# Substitutions in a minibinder against a HigA2-like protein

Our target is a HigA2-like helix-turn-helix domain-containing protein.

Here is the target sequence: MSTARATATADQLDPPRSSPDLEVRELEKRTRLMRIITRLIAVSDLGSREIARRAGLPVQKISDLLAGRLEHLGVDELHALRRTLELEAP

And here is the starting minibinder: SRFMLRYLRKAFRIAKRILRRNPKEIDRLFERLVRILRELAEDDEELKEEVPEQVESLREIARELARQ

Predicted complex (target, then binder):
Amino acid sequence: MSTARATATADQLDPPRSSPDLEVRELEKRTRLMRIITRLIAVSDLGSREIARRAGLPVQKISDLLAGRLEHLGVDELHALRRTLELEAP
Amino acid sequence: SRFMLRYLRKAFRIAKRILRRNPKEIDRLFERLVRILRELAEDDEELKEEVPEQVESLREIARELARQ
Repeated sequence: MSTARATATADQLDPPRSSPDLEVRELEKRTRLMRIITRLIAVSDLGSREIARRAGLPVQKISDLLAGRLEHLGVDELHALRRTLELEAP
Repeated sequence: SRFMLRYLRKAFRIAKRILRRNPKEIDRLFERLVRILRELAEDDEELKEEVPEQVESLREIARELARQ
């Protein structure tokens, strides 16, 4: 890797991109949250509308989650969803 | 479950993108990405059946990029 190249890219119009280590950590966090959330949904008797209502999230975001569209929910939203589902667990 | 299969496939697609963007880090990133994605499948037999094919697809991409 060239450090001179990293310096030169600071002048570009596009914003700096995340390092690969940050991208992998983000994928790791989201994947672990999805594993937990999926287990909690499986033991609940809640449909997507009820999950959305309790989490204070739009139904579309719950639909995105269930379709595997990760980019539409942030890590903070996934944490909030986990906490909501843990409070409702039998 | 079916939505976790969709998530798994999306997660592998993201992993492929990370490798393509970072060809000089391929060996290190490949090992981390595979570990993450296998961990997802540990408790789900449907996911376990899908993972070997997805890992091989990711490995093929990693090998191709390493030759460049």

Nothing here comes from a binding experiment; every structure and every effect is predicted.

## Trial 1: F3T/E42A

F3T/E42A: a better binder, by prediction. In the binder's first helix, F3 rests against target T38 and L66. Threonine keeps the L66 contact and adds a hydrogen bond to that residue's backbone, something a phenyl ring cannot offer. In the second helix, E42A gives up a salt bridge to target R35. We cannot divide the credit, and both substitutions carry forward.

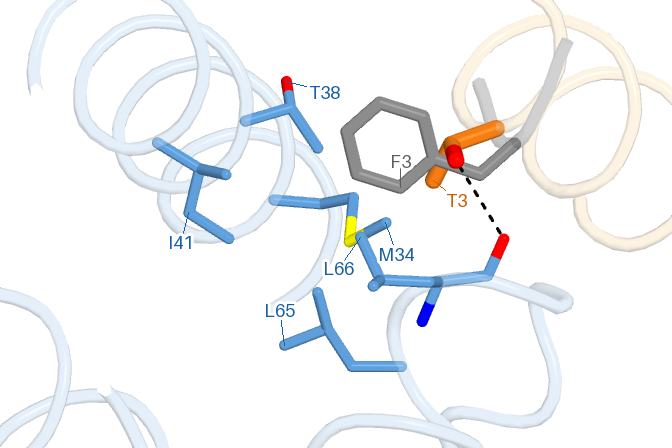
F3T, with the old side chain in gray, the new one in orange, and target residues including T38 and L66 in blue. Each close-up shows one of several predicted models, with close polar atoms joined by dashes; the discussion ignores those that don't recur across predictions.

## Trial 2: T3D/Y7N/R28F/E39G

T3D/Y7N/R28F/E39G, within the binding region, is predicted to strongly disfavor binding. No reliable pose emerges, so we know only what is replaced: T3 bonding to target L66, Y7 bonding to target T31, R28 pairing with target D21, and E39 sitting near the like-charged target E28. No single substitution can take the blame.

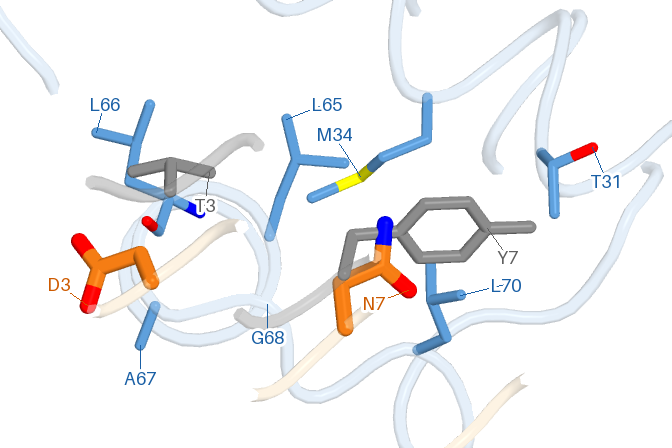
Y7N and T3D, with target T31, M34, L66 and L70.

## Trial 3: E25N

Checked in silico, E25N looks like a wash. This binder loop position only grazes target P20 with either side chain, so its charge probably matters little. We keep the running best.

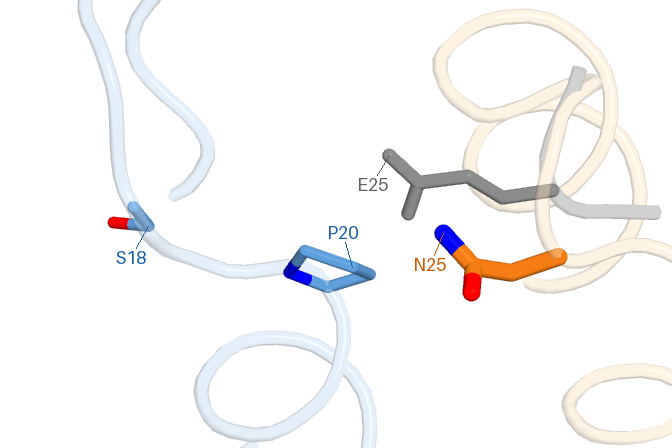
E25N, with target S18 and P20.

## Trial 4: Y7R/R21K

For binding the target, Y7R/R21K is expected to be far inferior to the running best. Binder Y7 lies against target T31, M34 and L70. Arginine keeps M34 but otherwise turns to target G68, T38 and the L65 backbone, while binder M4 and R6 lose contacts. Lysine at 21 preserves the salt bridge to target E23, so I suspect the long, charged arginine suits this largely nonpolar patch poorly.

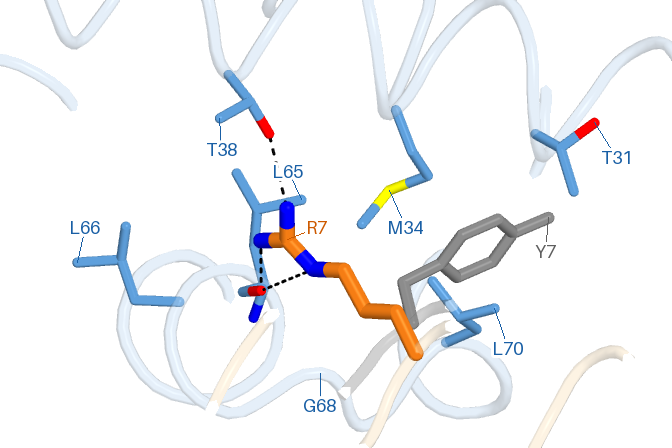
Y7R, with target T31, M34, T38, L65 and L70.

## Trial 5: N22R

Predicted affinity following N22R turns out about the same. In the binder loop, N22 leans on target P20, whereas arginine finds no lasting partner. Its neighbors may compensate: binder I18 and P23 now reach P20, and binder R21 hydrogen-bonds to the backbone of target S18. We stay with asparagine.

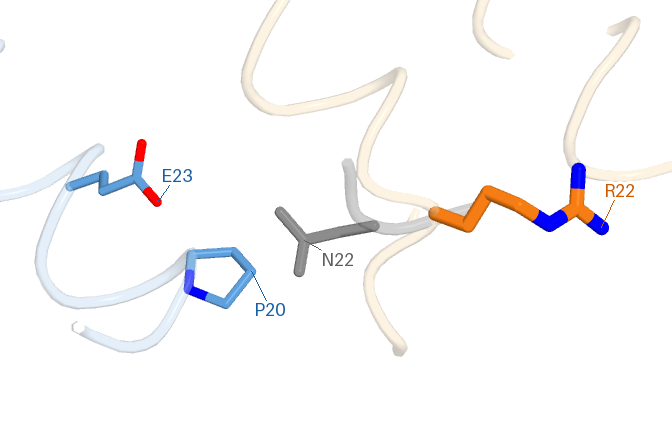
N22R, with target P20 and E23.

## Trial 6: Y7W/I18F

Y7W/I18F: a much worse binder, as modelled. Tryptophan still touches target M34 and L70 but loses tyrosine's contacts with T31. Further along the first helix, phenylalanine keeps target E23 and V24 and adds L27. Two larger side chains may make the helix harder to seat, though the contacts do not establish that.

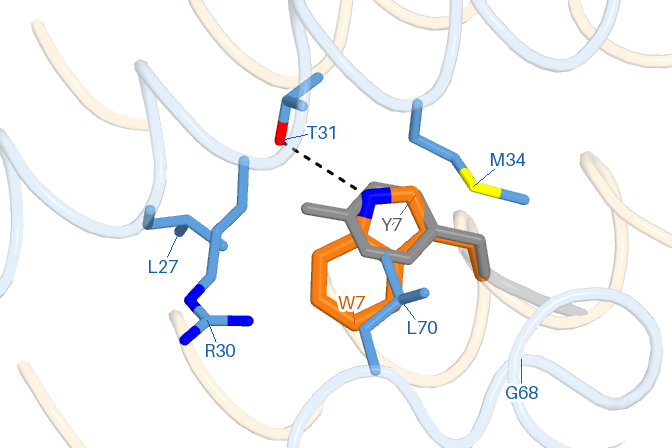
Y7W, with target T31, M34 and L70.

## Trial 7: N22S

N22S, in the binder's loop, is computed to strongly disfavor binding. Asparagine touches target P20, while the serine variant cannot be placed with any certainty. Since arginine is tolerated here, losing that contact is not enough to explain it. Perhaps the loop's shape changes.

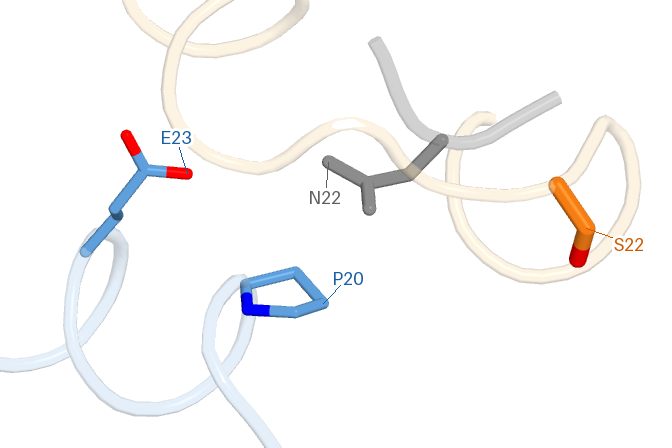
N22S overlaid on the earlier pose, with target P20 and E23.

## Trial 8: M4E/Y7N/K16A/R21K

Checked in silico, M4E/Y7N/K16A/R21K looks like a major downgrade, and it yields no dependable pose. In the running best, binder M4 and Y7 both cover target M34, K16 has no steady partner, and R21 pairs with target E23. Putting a charge and an amide beside a nonpolar methionine is plausibly costly, but we cannot separate the four effects.

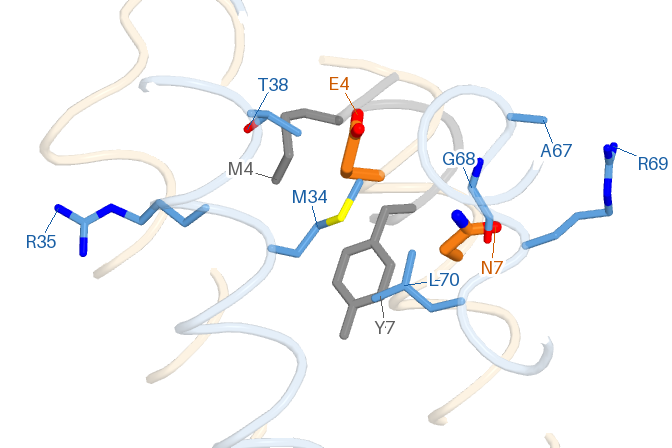
Y7N and M4E overlaid on the earlier pose, with target M34, R35, T38 and L70.

## Trial 9: E25H/L29F

In predicted binding, E25H/L29F leaves the binder far inferior to the running best, and its placement becomes uncertain. Binder E25 only brushes target P20, while L29, in the second helix, sits against it. A rigid ring may fit that proline less well than leucine does, although histidine could contribute too.

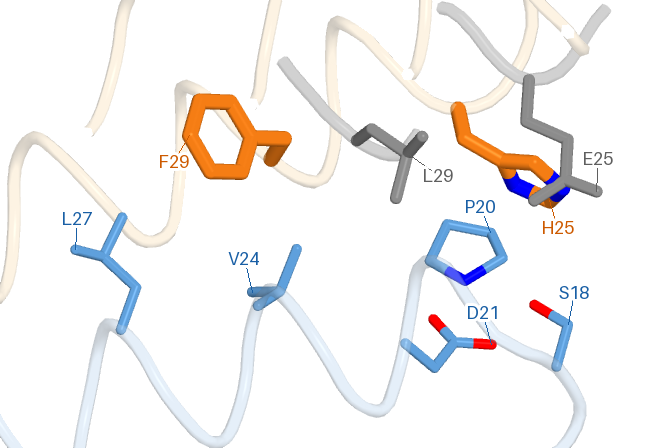
L29F and E25H overlaid on the earlier pose, with target P20, D21 and V24.

## Trial 10: L40G

Computed affinity following L40G turns out higher. Late in the binder's second helix, leucine contacts target T31; glycine hardly reaches T31 or R35. Binder Y7 gains target R30, while binder M4 loses target T38 and binder K10 loses its salt bridge to target E71. These contacts do not readily explain the gain, though removing bulk may let the helices settle differently. L40G carries forward.

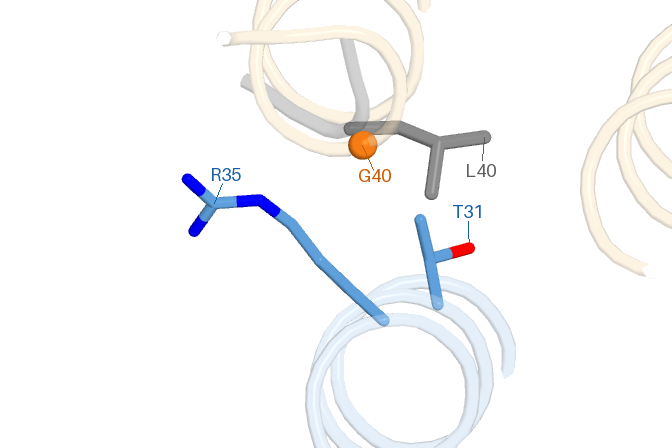
L40G, with target T31 and R35.

## Trial 11: T3V/L29M/R32M/A42G

T3V/L29M/R32M/A42G is predicted to weigh heavily against binding, and no trustworthy pose results. Valine lacks the hydroxyl that lets binder T3 bond to target L66, and methionine at 32 cannot form a salt bridge with target D21. L29M alters a partner of target P20, and glycine at 42 may loosen the second helix. Any of these could contribute.

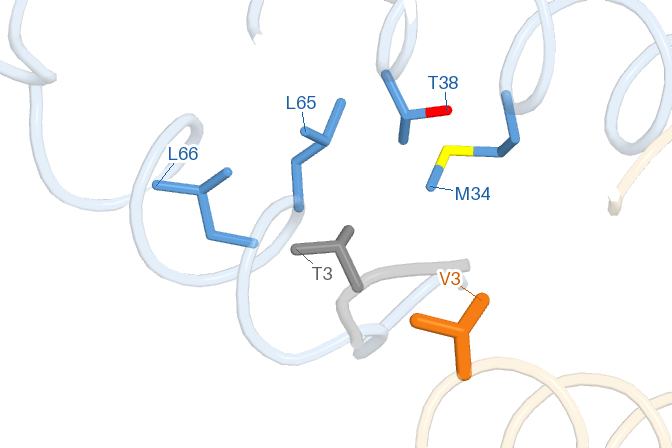
T3V overlaid on the earlier pose, with target T38 and L66.

## Trial 12: M4E/R21K

Checked in silico, M4E/R21K looks like a steep downgrade. Binder M4 lies on target M34 and R35; glutamate touches T38 instead. The binder shifts, and its T3 loses the hydrogen bond to target L66. Lysine at 21 forms a salt bridge with target E23, so the likelier cause is trading methionine's nonpolar packing for a charge.

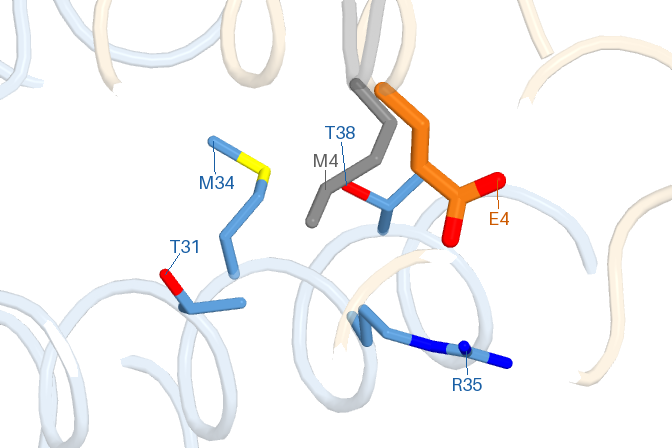
M4E, with target M34, R35 and T38.

## Trial 13: R32A

For binding the target, R32A is expected to be on par with the running best. Binder R32 pairs with target D21 and rests on target V24, and alanine gives up nearly all of that. This salt bridge seems dispensable, perhaps because binder R28 also pairs with D21. We retain the arginine.

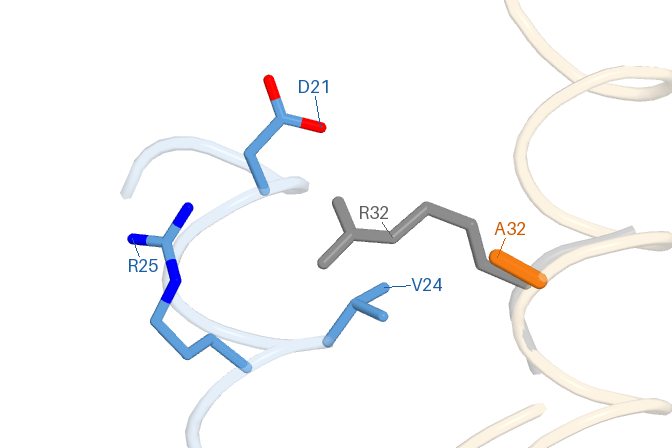
Binder R32A, with target D21, V24 and R25.

## Trial 14: L8P/E39Y

L8P/E39Y: a far worse binder, by prediction. Tyrosine at 39 trades a salt bridge with target R32 for packing against target R32 and R35, plus a backbone hydrogen bond to R35. Binder L8 only skims target T31, but proline tends to disrupt helices. That may be why binder T3 loses target T38 and its bond to L66, and binder M4 loses target M34.

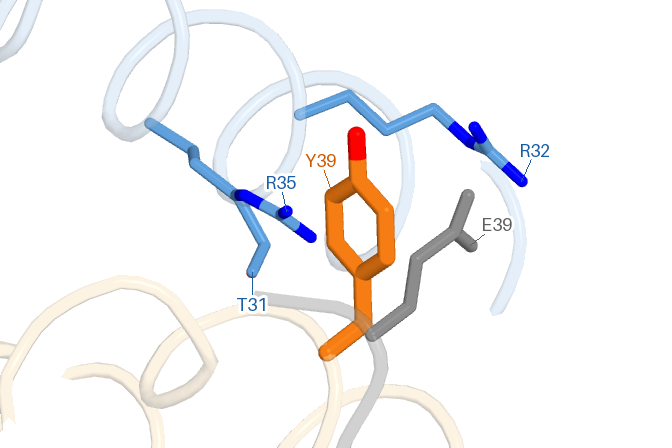
E39Y, with target T31, R32 and R35.

## Trial 15: Y7A

Y7A, within the binding region, has a neutral predicted influence on binding. Alanine keeps target M34 and L70 but loses R30 and T31, hydrogen bonds included. Meanwhile, binder K10 regains its salt bridge with target E71. Apparently tyrosine's hydrogen bonds are either dispensable or offset. The running best stands.

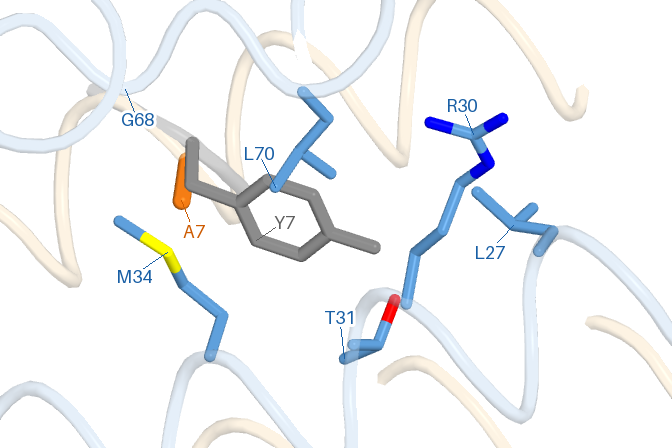
Y7A, with target R30, T31, M34 and L70.

## Trial 16: L29K

Checked in silico, L29K looks like a large downgrade. Leucine covers target P20, whereas lysine holds no stable contact. The binder moves, and even its distant T3 and K10 lose contacts. This substitution comes alone, suggesting that nonpolar packing against the proline helps position the whole binder.

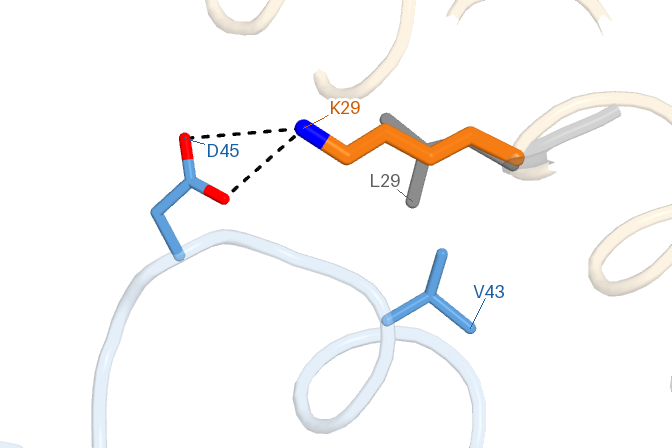
L29K, with the old binder overlaid on the new pose and target V43 and D45 shown.

## Trial 17: N22Q

In modelled binding, N22Q makes the binder far inferior to the running best. Glutamine is just one methylene longer than the asparagine that touches target P20, yet no convincing pose appears. The contacts do not tell us why this loop position accepts arginine but neither glutamine nor serine.

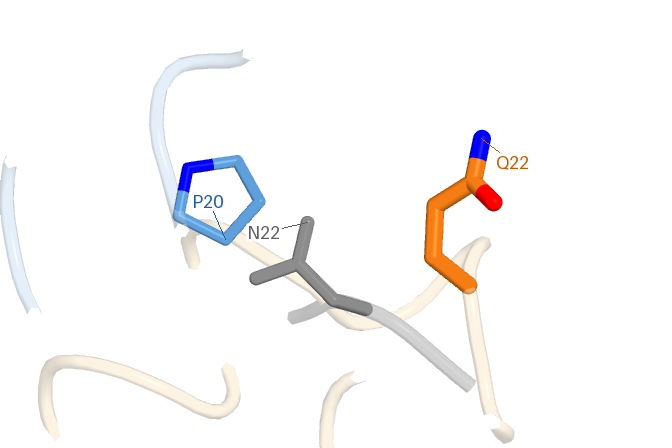
N22Q overlaid on the earlier pose, with target P20.

## Trial 18: R6L/Y7A/K10S/R21K

Predicted affinity following R6L/Y7A/K10S/R21K turns out higher. Leucine at 6 keeps target A67 but drops arginine's hydrogen bond to the L66 backbone. Alanine at 7 again retains target M34 and L70. Serine at 10 bonds to the backbone of target L70, where lysine bonded to G68, and lysine at 21 turns a glancing contact with target E23 into a salt bridge.

Y7A alone is neutral, so the gain presumably needs at least one of the others. Smaller side chains may let the first helix nestle against target L70. All four carry forward.

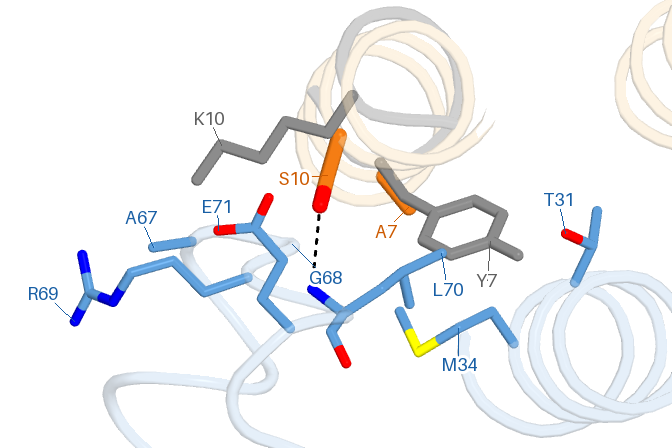
Y7A and K10S, with target M34, G68, L70 and E71.

## The design with F3T/R6L/Y7A/K10S/R21K/L40G/E42A

That gives us the best design overall, predicted to bind far better than the starting one.

Here is its sequence: SRTMLLALRSAFRIAKRILRKNPKEIDRLFERLVRILREGAADDEELKEEVPEQVESLREIARELARQ

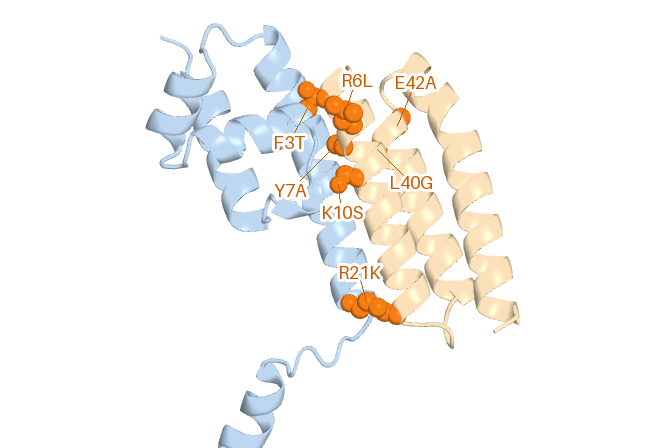
The final complex, with the target in pale blue, the binder in pale orange, and side chains that differ from the start as orange spheres.

So what does this target want? Along the binder's first helix, the predictions favor a hydroxyl at 3 for the backbone of target L66, and methionine at 4 against target M34. They favor leucine at 6 on target A67, alanine at 7 and serine at 10 beside target L70, and lysine at 21 facing target E23, though only as a set tested together.

Elsewhere, they favor asparagine at 22 and leucine at 29 against target P20, and glycine over leucine at 40. Binder I14, I18, L33 and I36 supply nonpolar packing along the target helix around V24, L27 and T31, while binder R28 and D43 pair with target D21 and R35; none of these six is tested alone.

The predictions argue against lysine at 29 and against serine or glutamine at 22. From combined substitutions, and so less certainly, they also discourage glutamate at 4, proline at 8, and arginine, asparagine or tryptophan at 7.